# Mutating a nanobody against an ASCH domain protein

The target is an ASCH domain-containing protein from Actinomycetes, possibly one domain of a longer chain.

Target sequence: MQDLSDTPSGRELNTRKPYLRLISEGTKTVDVRVGSPGVRTIAAGQDLTFVAGTQSVRTRVKRVSEYASFEAMLDREESHAIGGSLCSSRGQLLAVIRSIFPADQERLGVLAIEIERI

Starting nanobody: QVQLVESGGGSVQPGGSLRLSCVVSGYKTKINADGWFRQVPGKGLEWVSGIDWQSREQYYADSVKGRFTISQDNAKNTVYLQMNSLKPEDTAMYYCAAAEGPFYYIDDEFYWGKGTQVTVSS

Here is the predicted structure of the unmutated complex.
Amino acid sequence: MQDLSDTPSGRELNTRKPYLRLISEGTKTVDVRVGSPGVRTIAAGQDLTFVAGTQSVRTRVKRVSEYASFEAMLDREESHAIGGSLCSSRGQLLAVIRSIFPADQERLGVLAIEIERI
Amino acid sequence: QVQLVESGGGSVQPGGSLRLSCVVSGYKTKINADGWFRQVPGKGLEWVSGIDWQSREQYYADSVKGRFTISQDNAKNTVYLQMNSLKPEDTAMYYCAAAEGPFYYIDDEFYWGKGTQVTVSS
Repeated sequence: MQDLSDTPSGRELNTRKPYLRLISEGTKTVDVRVGSPGVRTIAAGQDLTFVAGTQSVRTRVKRVSEYASFEAMLDREESHAIGGSLCSSRGQLLAVIRSIFPADQERLGVLAIEIERI
Repeated sequence: QVQLVESGGGSVQPGGSLRLSCVVSGYKTKINADGWFRQVPGKGLEWVSGIDWQSREQYYADSVKGRFTISQDNAKNTVYLQMNSLKPEDTAMYYCAAAEGPFYYIDDEFYWGKGTQVTVSS
């Protein structure tokens, strides 16, 4: 029997301070991850807390969409929703994403996690 | 340190069933999630199913929903994948993978088993 008093307070994901600010403002509404075993358990309706240093923002997952590559994801997701306002171009945004996730991790699948602040 | 050992693969006819097992050992903190991936030669890696170790909530790719069931036996540190109504397109090497740590990071530690072959053919 599951004891709800022992349930974790929710999942936490690291992000960078500029992206946390965009999430807090409601500008960044899509978080991009690779489909690692842990990320694959993120689903619509869950609470998800983003953390940067000592700051955090609580969100609710609205949608999880899967793509074969970061490029395929950028063809379908709006750059500003991902945090592209911090980047001068699609190419720069793609380069930033690939600097975060080593090239071989893209093969796990690319997940676009739509969130809203709660 | 973390070791994942798969078993239960084999050959079956279409419509048959197999149960895969993944025994997890050697973790220092806690496993957050476990899952199954599969790969057909010449194709990319495909996520199949996952389970959250805390809530025991189960997740499935659309291609296996209704046919496959993932489950967990915490006493044995084992995750199972029950595969029913198998089709030739389910033929693949099946890999168990697990994520260790207190919460998810960009650099989450995750580990793979060596895989177990499933072959579905007449």

The site spans helices, strands and loops. In the starting complex, binder D52 forms a salt bridge with target R11, and binder Y59 hydrogen-bonds to target T41 and Q46. The nanobody's third binding loop, CDR3, covers target residues including L13, N14, P37, G38, I100 and L108.

All structures and binding effects here are predicted by computer, with none measured at the bench. Numbering is sequential along each chain and follows no antibody scheme. Each mutant is built on the best design so far, the template, and compared with it. Mutated positions always belong to the binder.

## A to V at position 97

A97, at the base of CDR3, grazes target P37. With valine, computed binding goes down sharply, and no reliable complex emerges. The branched side chain may be too bulky here.

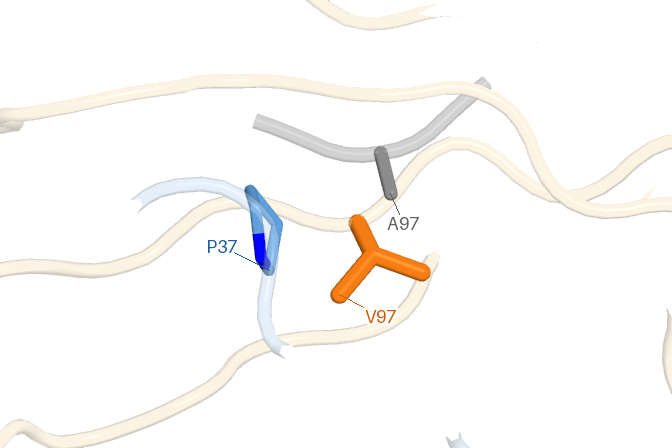
A to V at position 97 beside target P37, with the old side chain gray, the new one orange and the target blue. Throughout, dashed lines are the polar contacts of just the one model drawn; the text counts only contacts that most of the models share.

## Q to W at position 54

Q54 in CDR2 has no lasting contact with the target. Tryptophan is expected to hurt badly, leaving the nanobody's placement uncertain. The contacts do not explain this loss.

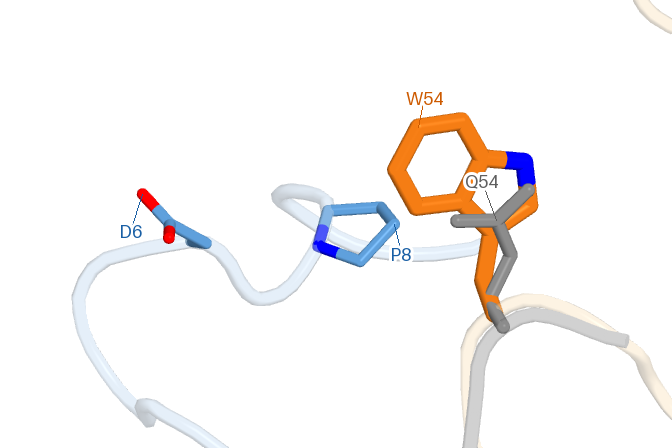
Q to W at position 54, overlaid on the template's pose near target D6 and P8.

## D to Y at position 107

D107 in CDR3 brushes target I100. Computed binding holds about steady, so the template stays. The tyrosine rests against target P102, apparently for no net gain.

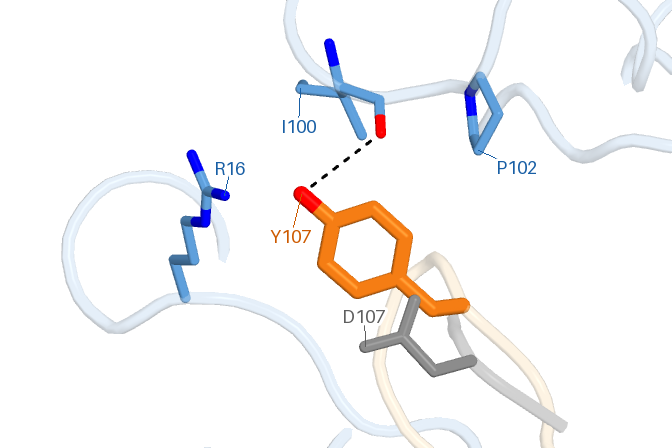
D to Y at position 107, with target R16, I100 and P102.

## S to G at position 55 and Y to F at position 105

S55 in CDR2 makes no consistent contact, while Y105 in CDR3 lies against target N14. Computed binding goes down, and the complex is poorly defined. A looser CDR2 or the missing tyrosine hydroxyl could be responsible.

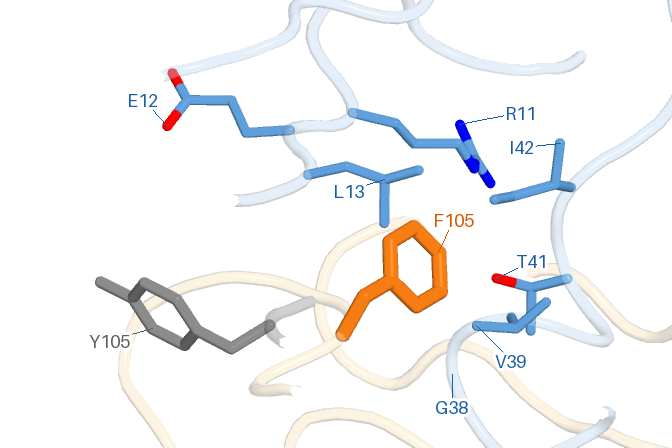
Y to F at position 105, with target residues including R11, L13 and G38.

## E to R at position 57 and F to I at position 103

E57 in CDR2 just reaches target Q46, and F103 in CDR3 leans on target E12. Together the mutations are expected to help, and this mutant becomes the template.

R57 only skims target S5 and Q46. I103 settles against target L13 and G38, and its backbone hydrogen-bonds to that of target N14. Isoleucine favors an extended backbone and may suit pairing with this strand, although neither mutation is tested alone.

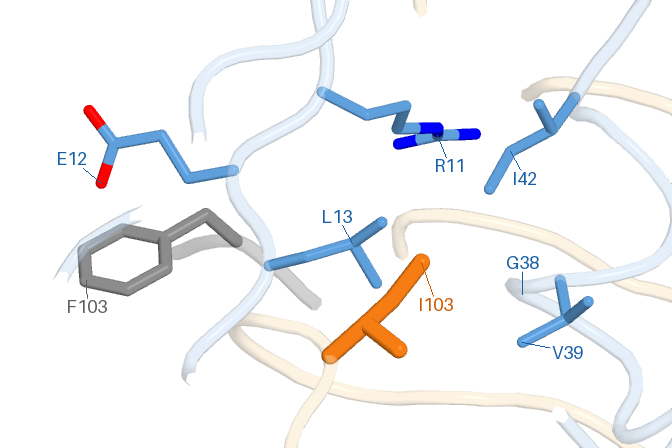
F to I at position 103, with the old binder overlaid on the new pose near target E12, L13 and G38.

## A to L at position 99

A99 in CDR3 lightly contacts target P37 and G38. Computed binding goes up with leucine, which is carried forward.

L99 touches the same pair just as lightly, but other contacts shift. Binder N32 gains a hydrogen bond to target R11, and binder Y105 trades target N14 for F101. The larger side chain may act indirectly, by bracing the loop.

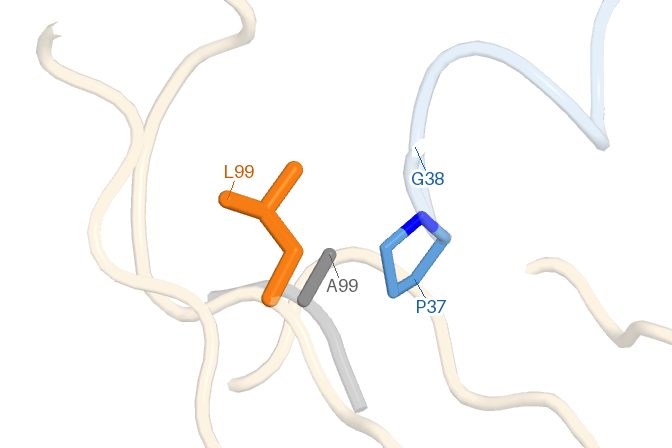
A to L at position 99, beside target P37 and G38.

## R to N at position 56

R56 in CDR2 has no stable partner on the target. Computed binding is essentially unchanged, and the mutation is not kept. N56 finds no partner either, and a new hydrogen bond from binder D108 to target S36 brings no evident benefit.

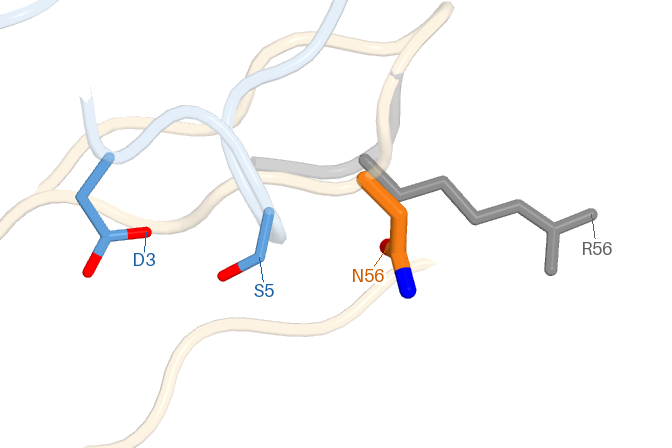
R to N at position 56, with target D3 and S5.

## A to Q at position 33 and D to G at position 52

A33 in CDR1 grazes target R11, P37, G38 and T41. D52 in CDR2 forms the salt bridge to target R11 and touches T41. The pair is expected to hurt severely, and no dependable pose results. Glutamine may crowd a tight space, while glycine gives up the charge pairing.

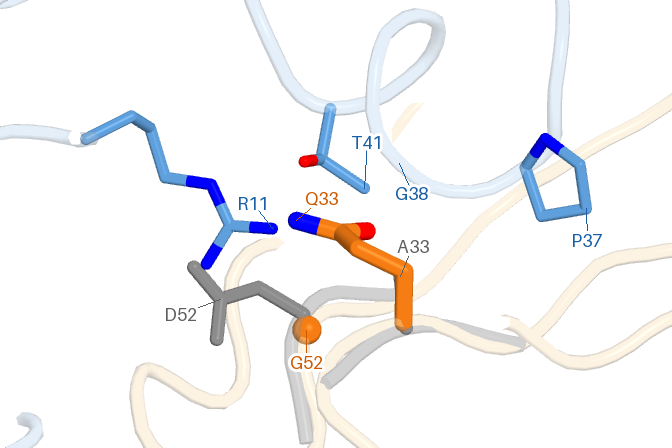
A to Q at position 33 and D to G at position 52, overlaid on the template's pose near target R11, P37, G38 and T41.

## A to G at position 33

Here A33, with its light contacts around target P37 and G38, changes alone. Computed binding goes down steeply, with no settled complex. The alanine methyl may fill a small gap or steady CDR1 in a way glycine cannot.

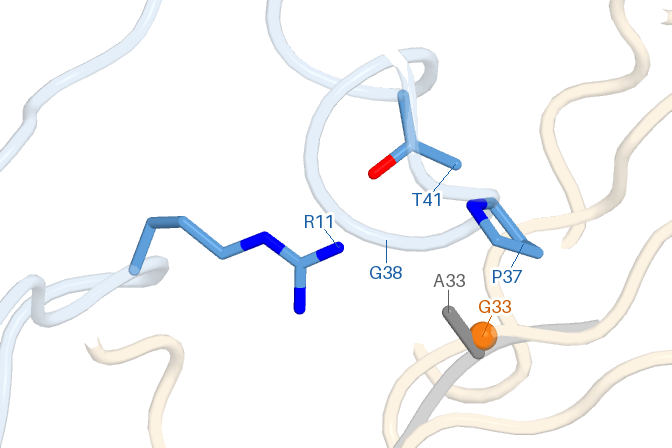
A to G at position 33, with target R11, P37, G38 and T41.

## D to L at position 52 and Y to V at position 105

D52 pairs with target R11. In this template, Y105 hydrogen-bonds to target T15 and nestles among T15, Y19, R33, I100 and F101. Computed binding goes far down, and the nanobody cannot be placed reliably. Leucine lacks the charge and valine lacks the ring's reach, so either could be the cause.

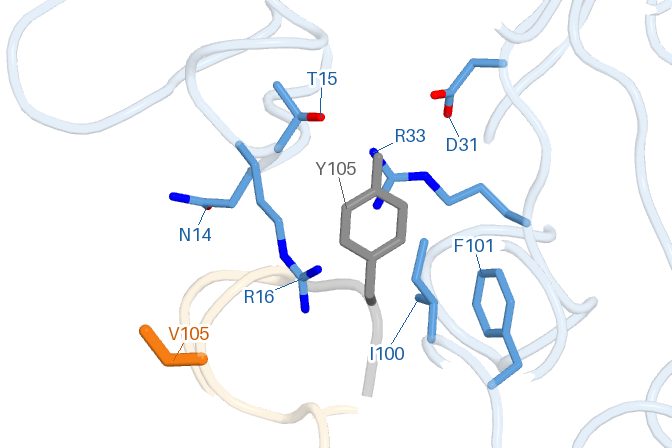
Y to V at position 105, overlaid on the template's pose near target T15, R33, I100 and F101.

## Y to I at position 59 and Y to W at position 105

Y59 in CDR2 hydrogen-bonds to target Q46 and the T41 backbone, and lies against T41 and A43. Y105 occupies the patch between target T15 and I100. These mutations are expected to hurt.

I59 keeps only the packing with target T41. W105 contacts target N14, T15, R16, Y19 and I100, but without the hydrogen bond to T15. Binder I103 gains contact with target R11 yet loses its backbone bond to N14, and binder N32 loses its bond to R11. The lost hydrogen bonds plausibly outweigh the new packing, though the two mutations cannot be separated.

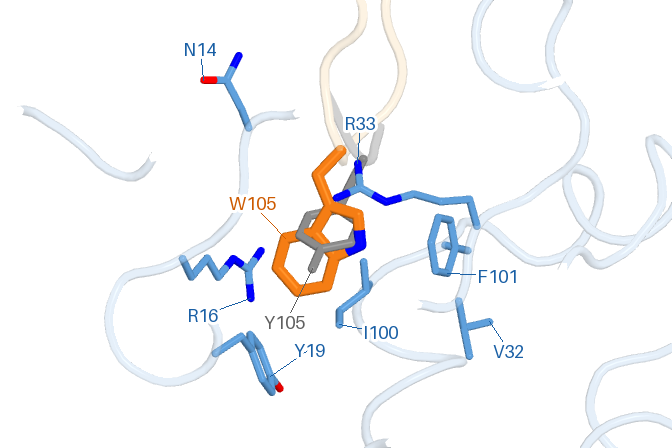
Y to W at position 105, with target N14, R16, Y19 and I100.

## D to S at position 52 and Y to E at position 105

D52 holds target R11, while Y105 meets target T15, Y19, I100 and their neighbors. Computed binding goes down heavily, leaving no trustworthy pose. Serine cannot form a salt bridge, and glutamate may be costly to bury in a partly hydrophobic patch, despite the arginines nearby.

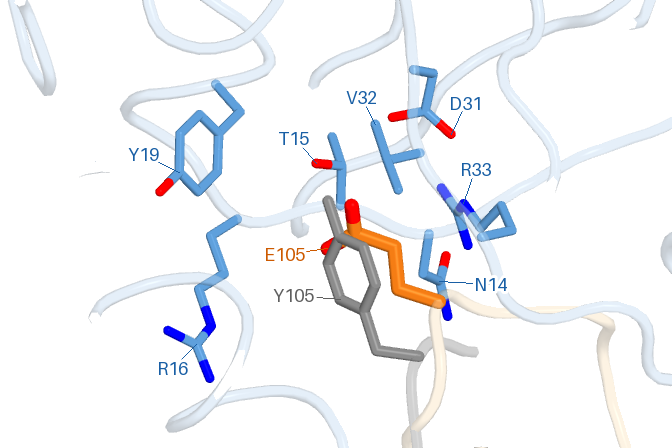
Y to E at position 105, with target T15, R16, Y19 and R33.

## N to Y at position 32 and D to E at position 52

N32 in CDR1 and D52 both engage target R11, by hydrogen bond and salt bridge respectively. Changing both is expected to hurt greatly, and the complex becomes uncertain. Keeping the negative charge is not enough here: glutamate may be too long, or tyrosine may crowd the arginine.

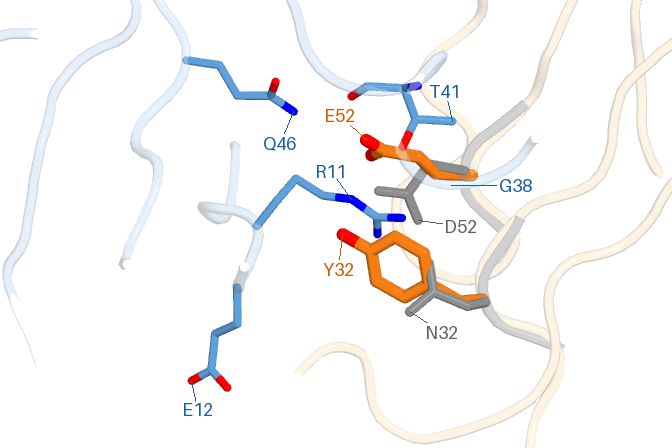
N to Y at position 32 and D to E at position 52, overlaid on the template's pose near target R11, E12 and T41.

## Y to S at position 105 and I to L at position 106

These CDR3 neighbors both touch target I100, and Y105 also reaches target T15, Y19, R33 and F101. Computed binding goes down sharply, with no clear pose. Losing the ring seems the likelier cause, but leucine's different branching may contribute.

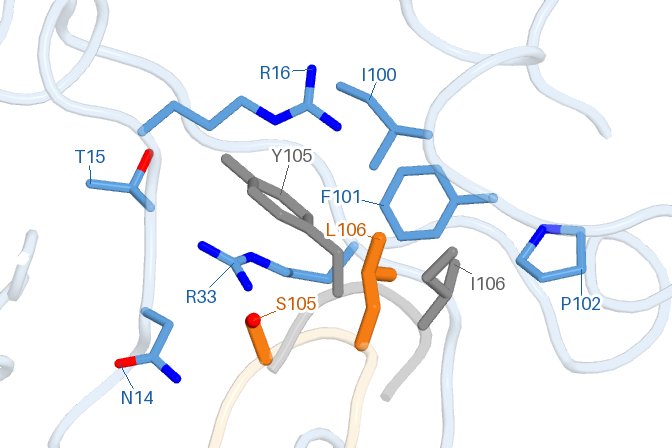
Y to S at position 105 and I to L at position 106, with target T15, R33, I100 and F101.

## S to D at position 55 and I to G at position 103

S55 has no regular contact, whereas I103 sits on target L13 and G38 and pairs with the N14 backbone. The combination is expected to hurt badly and gives no reliable complex. Glycine removes the hydrophobic side chain and may loosen the backbone pairing. The aspartate's share is unknown.

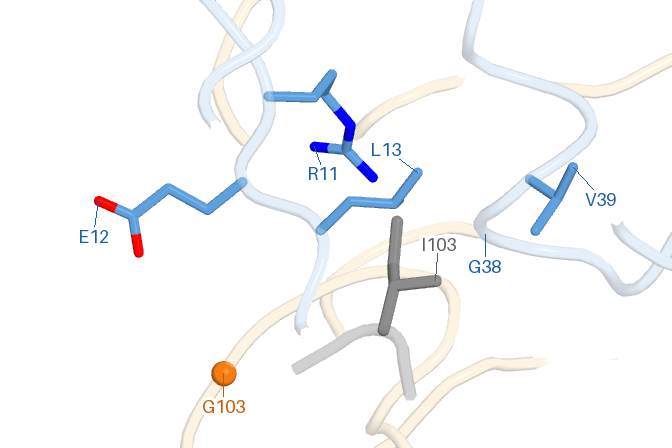
I to G at position 103, overlaid on the template's pose near target L13, G38 and V39.

## R to G at position 56 and F to A at position 110

R56 lacks a steady partner, while F110 in CDR3 rests on target S36, P37 and L108. Computed binding goes far down, and no convincing pose remains. Alanine probably leaves that surface uncovered, although this mutant alone cannot assign the loss.

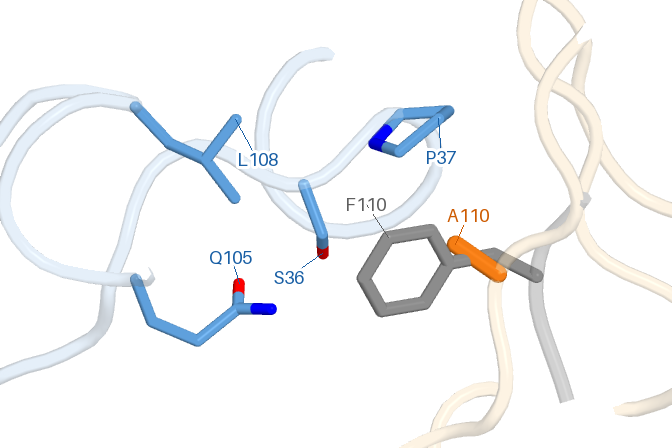
F to A at position 110, with target S36, P37, Q105 and L108.

## F to S at position 110

Now F110, lying across target S36, P37 and L108, changes by itself. Serine is expected to hurt severely, again without a defined complex. This isolates position 110 and suggests that the proline and leucine opposite it need a large nonpolar partner.

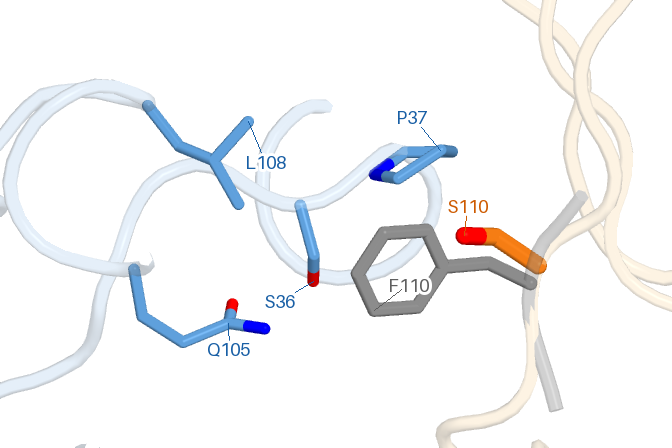
F to S at position 110, overlaid on the template's pose near target S36, P37 and L108.

## R to G at position 56 and Y to G at position 104

R56 makes no lasting contact, and Y104 in CDR3 touches target N14 in this template. Computed binding goes up, and both glycines enter the template.

G56 still has no steady partner. The G104 backbone hydrogen-bonds to target R33, and binder Y105 gains contact with target R16. Glycine's flexibility may let CDR3 fit more closely, though a contribution from position 56 cannot be excluded.

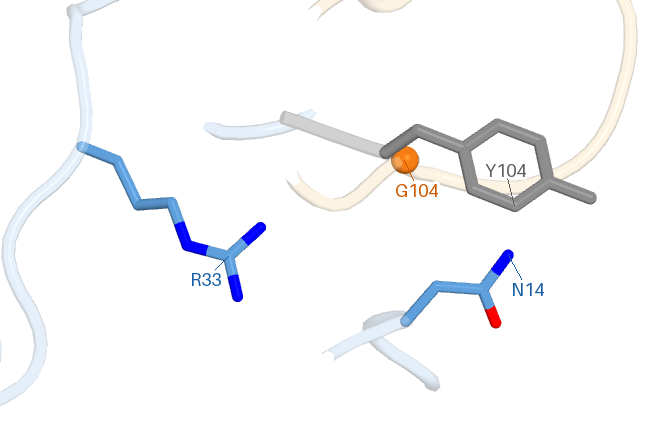
Y to G at position 104, with target N14 and R33.

## D to F at position 52 and I to P at position 103

D52 lies against target R11 in its salt bridge. I103 contacts target L13, G38 and V39 and bonds to the N14 backbone. Computed binding goes down steeply, with no dependable pose. Phenylalanine has no charge and proline has no backbone NH to donate, so either could undo an anchor.

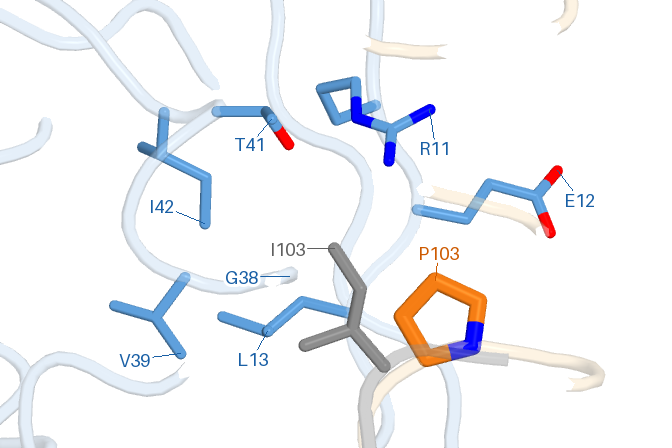
I to P at position 103, overlaid on the template's pose near target L13, G38 and V39.

## The best design and what the target wants

The best design carries five mutations: R to G at position 56, E to R at position 57, A to L at position 99, F to I at position 103 and Y to G at position 104. Its computed binding is far above that of the start, and its interface is confidently predicted.

Final sequence: QVQLVESGGGSVQPGGSLRLSCVVSGYKTKINADGWFRQVPGKGLEWVSGIDWQSGRQYYADSVKGRFTISQDNAKNTVYLQMNSLKPEDTAMYYCAALEGPIGYIDDEFYWGKGTQVTVSS

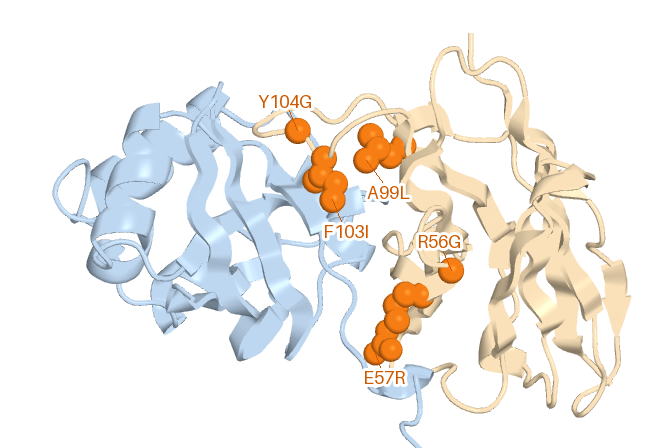
The whole final complex, with the target pale blue, the binder pale orange and side chains that differ from the start as orange spheres.

On the polar side of the site, the predictions favor D52 and N32 in the binder to hold target R11. They also favor binder Y59, which combines ring packing with hydrogen bonds to target S9, T41 and Q46. Every mutant that changes these positions fares worse, though each carries two mutations.

In CDR3, they favor a branched hydrophobic I103 against target L13, G38 and V39, with its backbone paired to N14. A flexible G104 beside it bonds to target R33, and Y105 spans the patch from target T15 to I100. Binder F110 supplies a large ring over target S36, P37 and L108, while binder D108 hydrogen-bonds to S36. The framework aromatics F37, W47 and W112 cover target P37, R40 and L108, respectively.

The predictions argue against removing the salt bridge, replacing Y105, shrinking F110 or putting glycine or proline at position 103. Positions with little direct contact matter too: the favored binder keeps alanine at 33 and 97, has leucine at 99 and avoids tryptophan at 54.